Changes to an antibody Fv modelled against a STAS domain protein

The target was a STAS domain-containing protein from Arsenicicoccus.

Target sequence: MTVQLTHSVADDERLVLHARGALDIAETPRLAQAIDHIVAAGGRRLALDLTDLEFIDSTAIDAVVPRVRALRQLGGDLVVVASAERIVRPFVVSGTDRVLAIVGSLADADPRTELERARHRRRTGRQPAGPSADRAVRRKAS

Starting Fv, numbered sequentially along each chain: VH: QVQLQQSGAELVRPGTSVKISCKASGYTLISSWIGWVKQRPGHGLEWIGDINLKFGPTNYNEKFKGKATLTADTSSSTAYMQLSSLTSEDSAVYFCATLFGPLEYWGQGTTLTVSS VL: DIQMTQSSSSFSVSLGDRTTITCKASEDIIGELAWFQQKPGNAPRLLISGAKNLETGVPSRFSGSGSGKDYTLSITSLQTEDVATYYCQQGDSVLITFGGGTKLEIK

All structures and outcomes here came from computed predictions, not from measurements.

The first variant, heavy-chain Ile30Thr/Phe100Val, was computed to be unfavorable against the starting template. Ile30 in CDR-H1 had lain along target residues 102 to 104, pairing backbones with Ile102, while Phe100 in CDR-H3 had covered target Arg98 through Ala101. Shrinking both may have cost hydrophobic contact, but the variant could not be placed reliably on the target.

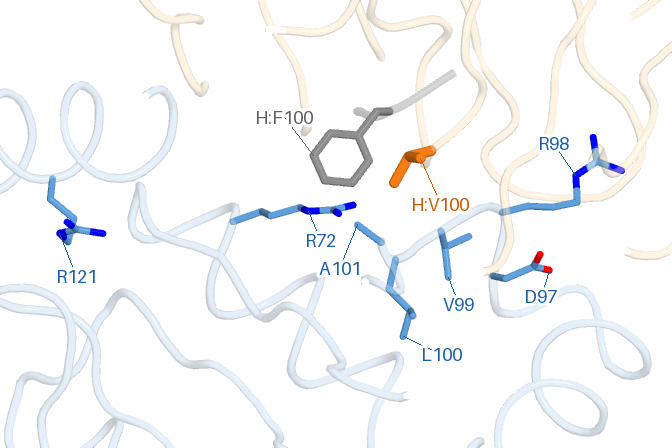
Heavy-chain Phe100Val near target Arg98 through Ala101, with the old side chain gray, the new one orange and target residues blue. Dashes in these pictures mark polar contacts in a single prediction; the discussion ignores those that don't recur across predictions.

Heavy-chain Asn59Asp/Gly101Ser was also computed to be unfavorable. Asn59 in CDR-H2 had only grazed target Arg98, whereas Gly101 in CDR-H3 had shared a backbone hydrogen bond with it. Glycine allows backbone shapes that other residues resist, so serine may have strained the loop, though there was no dependable structure to check.

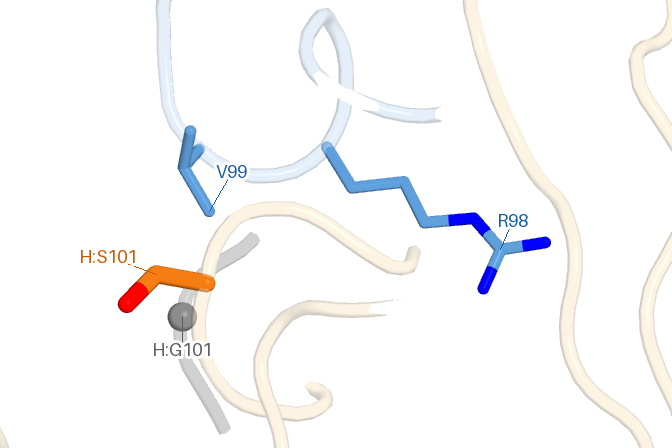
Heavy-chain Gly101Ser beside target Arg98 and Val99.

Combining heavy-chain Asp50Arg/Asn52Phe with light-chain Leu54Tyr gave an unfavorable prediction. In CDR-H2, Asp50 had formed a salt bridge with target Arg98, and Asn52 had touched target Val92 and hydrogen-bonded to Asp97. Light-chain Leu54 had no regular partner. The new geometry was uncertain, but arginine would reverse the bridging charge, and phenylalanine's ring cannot replace an amide's hydrogen bond.

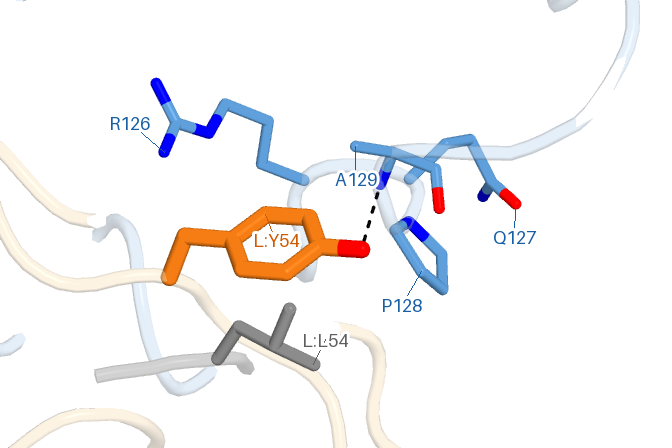
Light-chain Leu54Tyr with target Arg126 through Ala129.

Heavy-chain Asp50Ala/Asn52Arg/Phe100Leu with light-chain Thr56Phe was computed to be unfavorable. This removed the acid facing target Arg98, replaced the amide bonded to target Asp97 and took away the CDR-H3 ring. Thr56 in CDR-L2 had merely brushed target Arg123. No clear binding mode emerged, and no single change could be blamed.

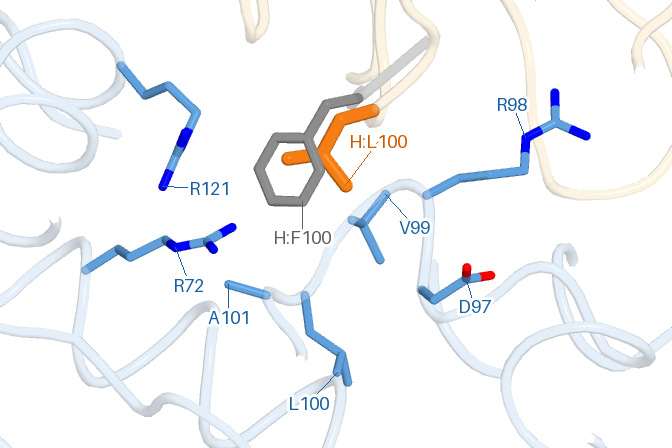
Heavy-chain Phe100Leu, overlaid on the template's pose, near target Arg98 through Ala101.

For heavy-chain Thr28Trp/Trp33Ile/Gly101Asp with light-chain Asn53Arg, the computed result was unfavorable. The original heavy-chain residues had hydrogen-bonded to target Arg117, Asp97 and Arg98, respectively, while Asn53 in CDR-L2 had made no lasting contact. Disturbing those bonds plausibly hurt, although the resulting model was too uncertain to show it.

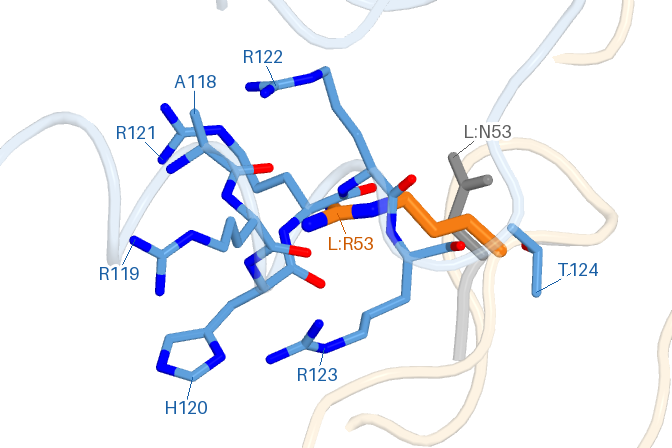
Light-chain Asn53Arg, overlaid on the template's pose, near target Ala118 through Thr124.

Heavy-chain Ile30Thr with light-chain Lys52Ser/Asp92Tyr was computed to be unfavorable. Neither light-chain residue had consistently reached the target, so the only established contact at stake was that of heavy-chain Ile30 with target residues 102 to 104. Without a trustworthy complex, the cause stayed open.

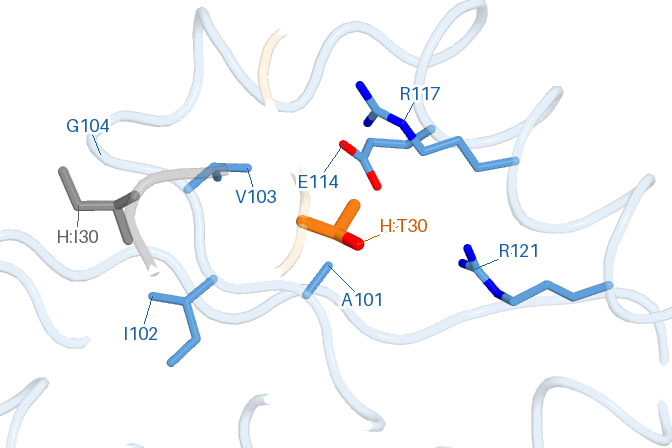
Heavy-chain Ile30Thr, overlaid on the template's pose, beside target Ala101 through Gly104.

The prediction for heavy-chain Leu29Phe/Phe100Lys with light-chain Gly31Asp was unfavorable, leaving the starting Fv as the template. Heavy-chain Leu29 and Phe100 had both rested on target Ala101, while Gly31 in CDR-L1 had no stable partner. Lysine's charge may have suited the largely nonpolar patch poorly, but the variant's placement was unresolved.

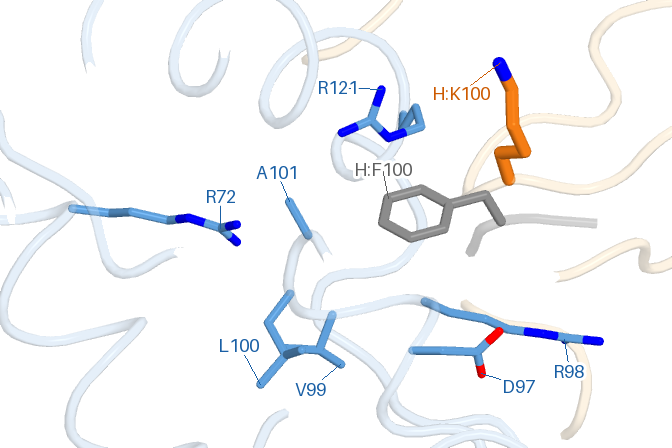
Heavy-chain Phe100Lys near target Arg72 and Asp97 through Ala101.

Heavy-chain Ile30Thr/Trp33Arg with light-chain Glu55Lys was computed to be favorable and became the template. In CDR-H1, Trp33 had packed against target Val92, Asp97 and Arg98 and hydrogen-bonded to Asp97. Arg33 formed a salt bridge with that aspartate and a hydrogen bond to the target's Val92 backbone, a natural fit for a long, positive hydrogen-bond donor. Heavy-chain Thr30 kept the backbone bond to target Ile102 but lost isoleucine's packing, and light-chain position 55 stayed out of the interface.

As the Fv shifted, light-chain Ile96 met target Arg98, while heavy-chain Leu29 and Ser31 let go of target Ala101 and Asp97. The new salt bridge was the most plausible source of the gain, though it was not isolated.

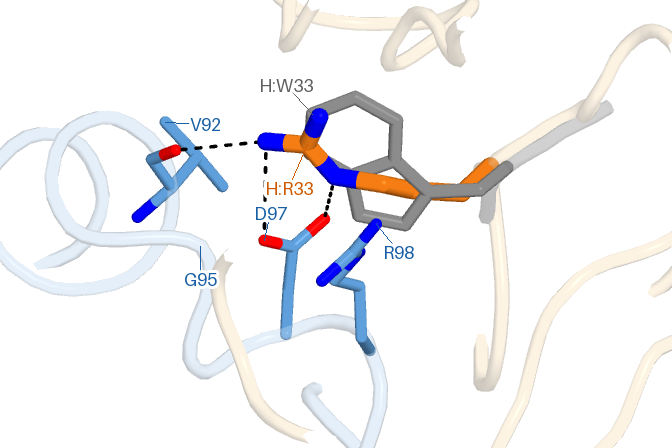
Heavy-chain Trp33Arg among target Val92, Gly95, Asp97 and Arg98.

Heavy-chain Phe100Val with light-chain Asp92Tyr gave a favorable prediction and was carried forward. Valine retained only target Leu100 and Ala101 from the ring's wider footprint. In CDR-L3, where Asp92 had hardly reached target Arg98, Tyr92 lay against target Arg69 and hydrogen-bonded to it through the backbone. The Fv moved again: heavy-chain Thr30 gained a bond to the target's Gly104 backbone, heavy-chain Asp50 and Arg33 drew near target Arg98, and light-chain Ile96 left it. Both changes had appeared in unfavorable variants, suggesting that their value depended on the surrounding sequence.

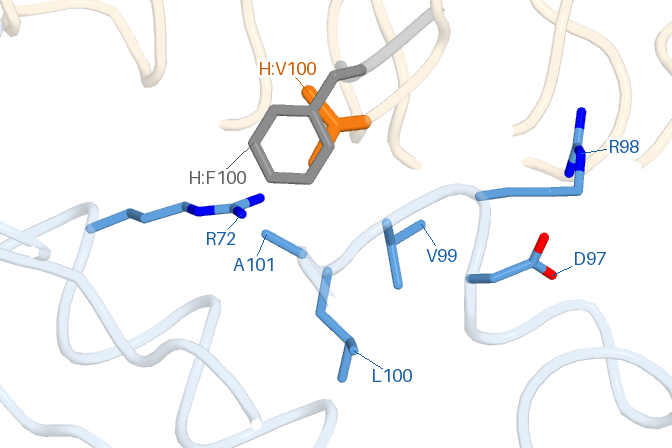
Heavy-chain Phe100Val beside target Arg72 and Asp97 through Ala101.

Heavy-chain Thr30Leu/Arg33Lys/Asp50Tyr with light-chain Glu32Gln was computed to be strongly unfavorable. Heavy-chain Arg33 and Asp50 had formed salt bridges with target Asp97 and Arg98, and light-chain Glu32 with target Arg69. Both binder acids became neutral, lysine offered less hydrogen bonding than arginine, and leucine lacked threonine's hydroxyl near target Gly104. Those losses probably added up, though no credible arrangement was found.

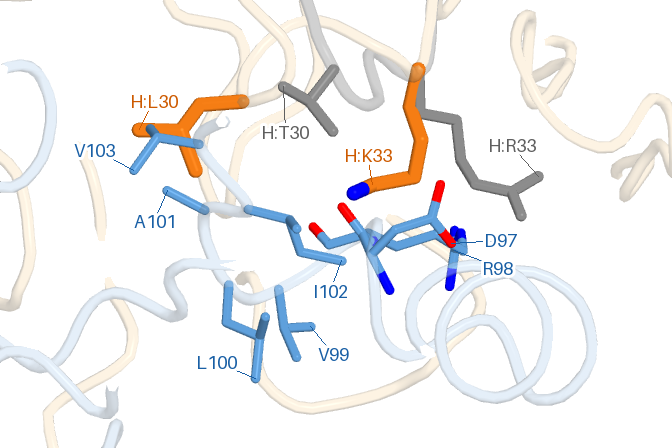
Heavy-chain Thr30Leu/Arg33Lys, overlaid on the template's pose, along target Asp97 through Val103.

With heavy-chain Gly101Arg and light-chain Asn53Asp, the prediction was again strongly unfavorable. Heavy-chain Arg101 lost glycine's backbone bond to target Arg98 and pressed against the like-charged target Arg72. Light-chain Asp53 gave up asparagine's bond to the target's Arg72 backbone and its contact with Gly75. Light-chain Glu32 also switched from target Arg69 to Arg72, and heavy-chain Val100 came off target Leu100, so the disruption apparently spread.

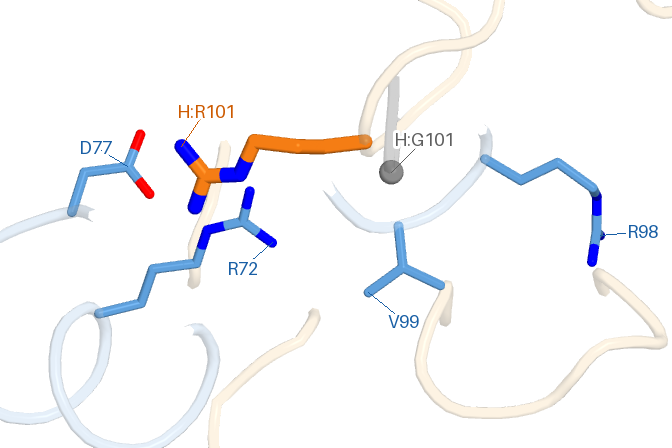
Heavy-chain Gly101Arg near target Arg72, Asp77 and Arg98, with the template overlaid on the new pose.

Heavy-chain Pro57Val with light-chain Val94Asp was computed to be favorable, and both entered the template. Val57 in CDR-H2 sat on target Val92, as proline had. Asp94 in CDR-L3 kept the backbone hydrogen bond to target Arg98 and added a salt bridge, while heavy-chain Asn59 closed against the same arginine. A second acid may have helped offset the repulsion between target Arg98 and heavy-chain Arg33.

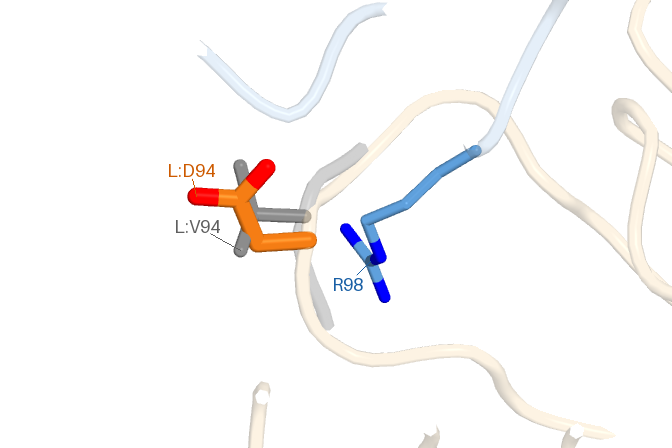
Light-chain Val94Asp beside target Arg98.

Heavy-chain Asp50Lys/Tyr105Arg came out strongly unfavorable in the computation. Tyr105 in CDR-H3 had no persistent target contact, which pointed to the charge reversal at heavy-chain position 50. Lysine would replace the salt bridge to target Arg98 with repulsion, although the model gave no reliable view of this.

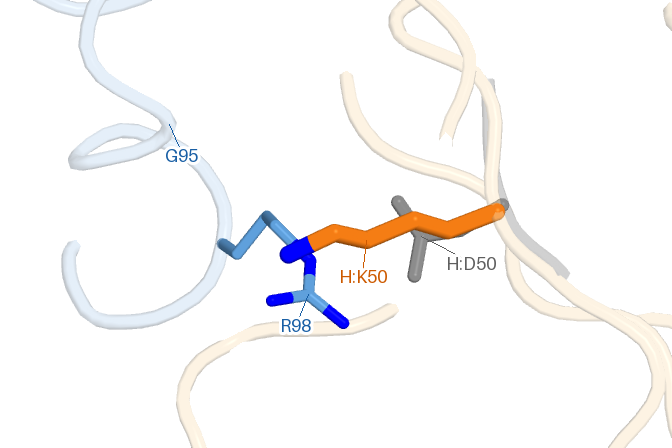
Heavy-chain Asp50Lys, overlaid on the template's pose, near target Gly95 and Arg98.

Heavy-chain Ser32Ile/Leu99Gly/Glu104Lys with light-chain Gly31Gln was computed to be favorable and became the template. Gln31 in CDR-L1 reached out to pack against target Gln73, which glycine had only skimmed, and a shift of the Fv brought heavy-chain Val57 onto target Val93. Meanwhile, heavy-chain Gly99 lost most of leucine's contact with target Arg98, and heavy-chain Arg33, Asp50 and Asn59 stopped packing there. Heavy-chain positions 32 and 104 had no regular target partners before or after. The contacts explained this gain only partly.

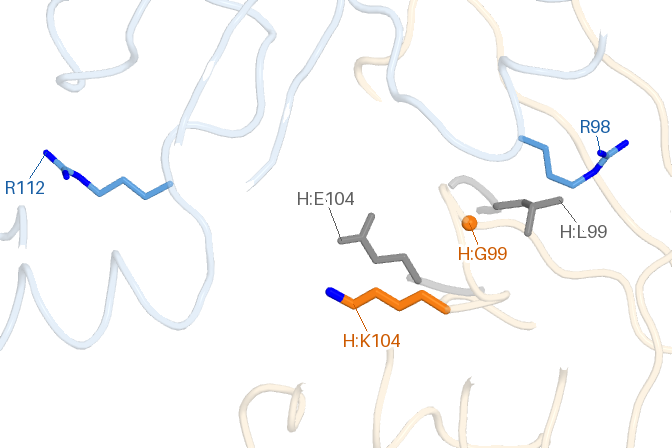
Heavy-chain Leu99Gly/Glu104Lys with target Arg98 and Arg112.

Heavy-chain Phe55Asn/Val100Trp with light-chain Glu32Ile/Thr56Tyr was computed to be strongly unfavorable. Phe55 in CDR-H2 had covered a target helix at Glu85, Val88, Arg89 and Val92, which a small polar residue was unlikely to match. Tryptophan may have crowded target Val99 through Ala101, and isoleucine could not keep the salt bridge to target Arg69. Light-chain Thr56 had been marginal, near target Glu114. The complex was too poorly defined to separate these effects.

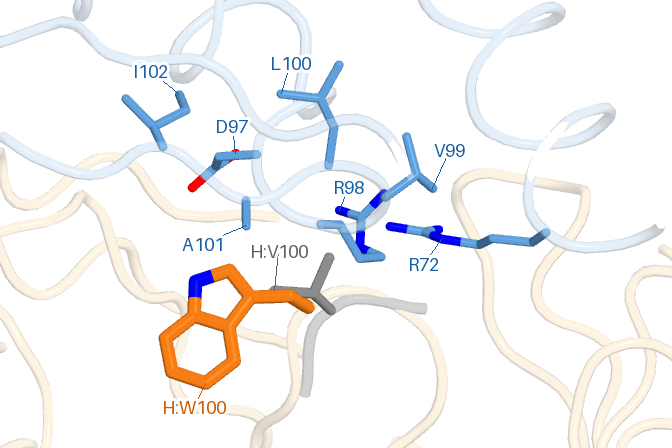
Heavy-chain Val100Trp, overlaid on the template's pose, beside target Asp97 through Ile102.

The best design carried heavy-chain Ile30Thr/Ser32Ile/Trp33Arg/Pro57Val/Leu99Gly/Phe100Val/Glu104Lys and light-chain Gly31Gln/Glu55Lys/Asp92Tyr/Val94Asp. It was computed to be far more favorable than the start, with a confidently predicted interface.

Final sequence: VH: QVQLQQSGAELVRPGTSVKISCKASGYTLTSIRIGWVKQRPGHGLEWIGDINLKFGVTNYNEKFKGKATLTADTSSSTAYMQLSSLTSEDSAVYFCATGVGPLKYWGQGTTLTVSS VL: DIQMTQSSSSFSVSLGDRTTITCKASEDIIQELAWFQQKPGNAPRLLISGAKNLKTGVPSRFSGSGSGKDYTLSITSLQTEDVATYYCQQGYSDLITFGGGTKLEIK

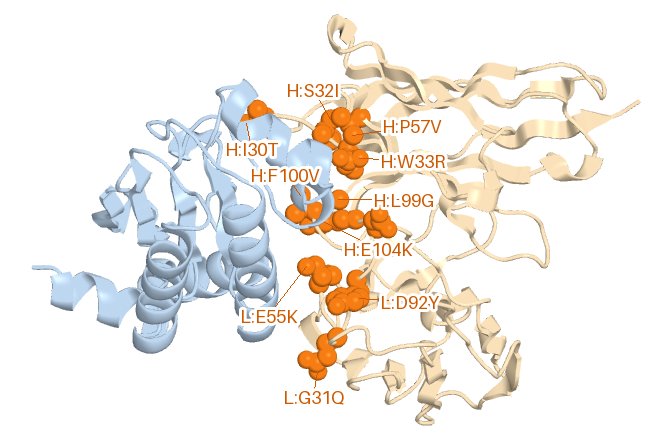
The whole final complex, with the target pale blue, the Fv pale orange and side chains that differ from the start as orange spheres.

Overall, the predictions favored matched charges: heavy-chain Arg33 against target Asp97, heavy-chain Asp50 against target Arg98, and light-chain Glu32 against target Arg69. Light-chain Asp94 arrived in a favorable pair, though its salt bridge was not among the final model's main contacts.

Around these, they favored nonpolar side chains, with heavy-chain Phe55 and Val57 on the target helix bearing Val92, and a compact heavy-chain Val100 on target Val99 through Ala101. Small heavy-chain residues supplied hydrogen bonds, from Thr30 to the target backbone around Ile102, Asn52 to target Asp97, and Gly101 to target Arg98. Larger polar residues, light-chain Tyr92 and Gln31, covered target Arg69 and Gln73, with light-chain Asn53 bonding to the backbone of target Arg72.

The predictions argued against replacing heavy-chain Asp50, Asn52, Phe55 or Gly101, neutralizing light-chain Glu32, or putting lysine or tryptophan at heavy-chain position 100. Every variant combined changes, so these preferences remained inferences about individual residues.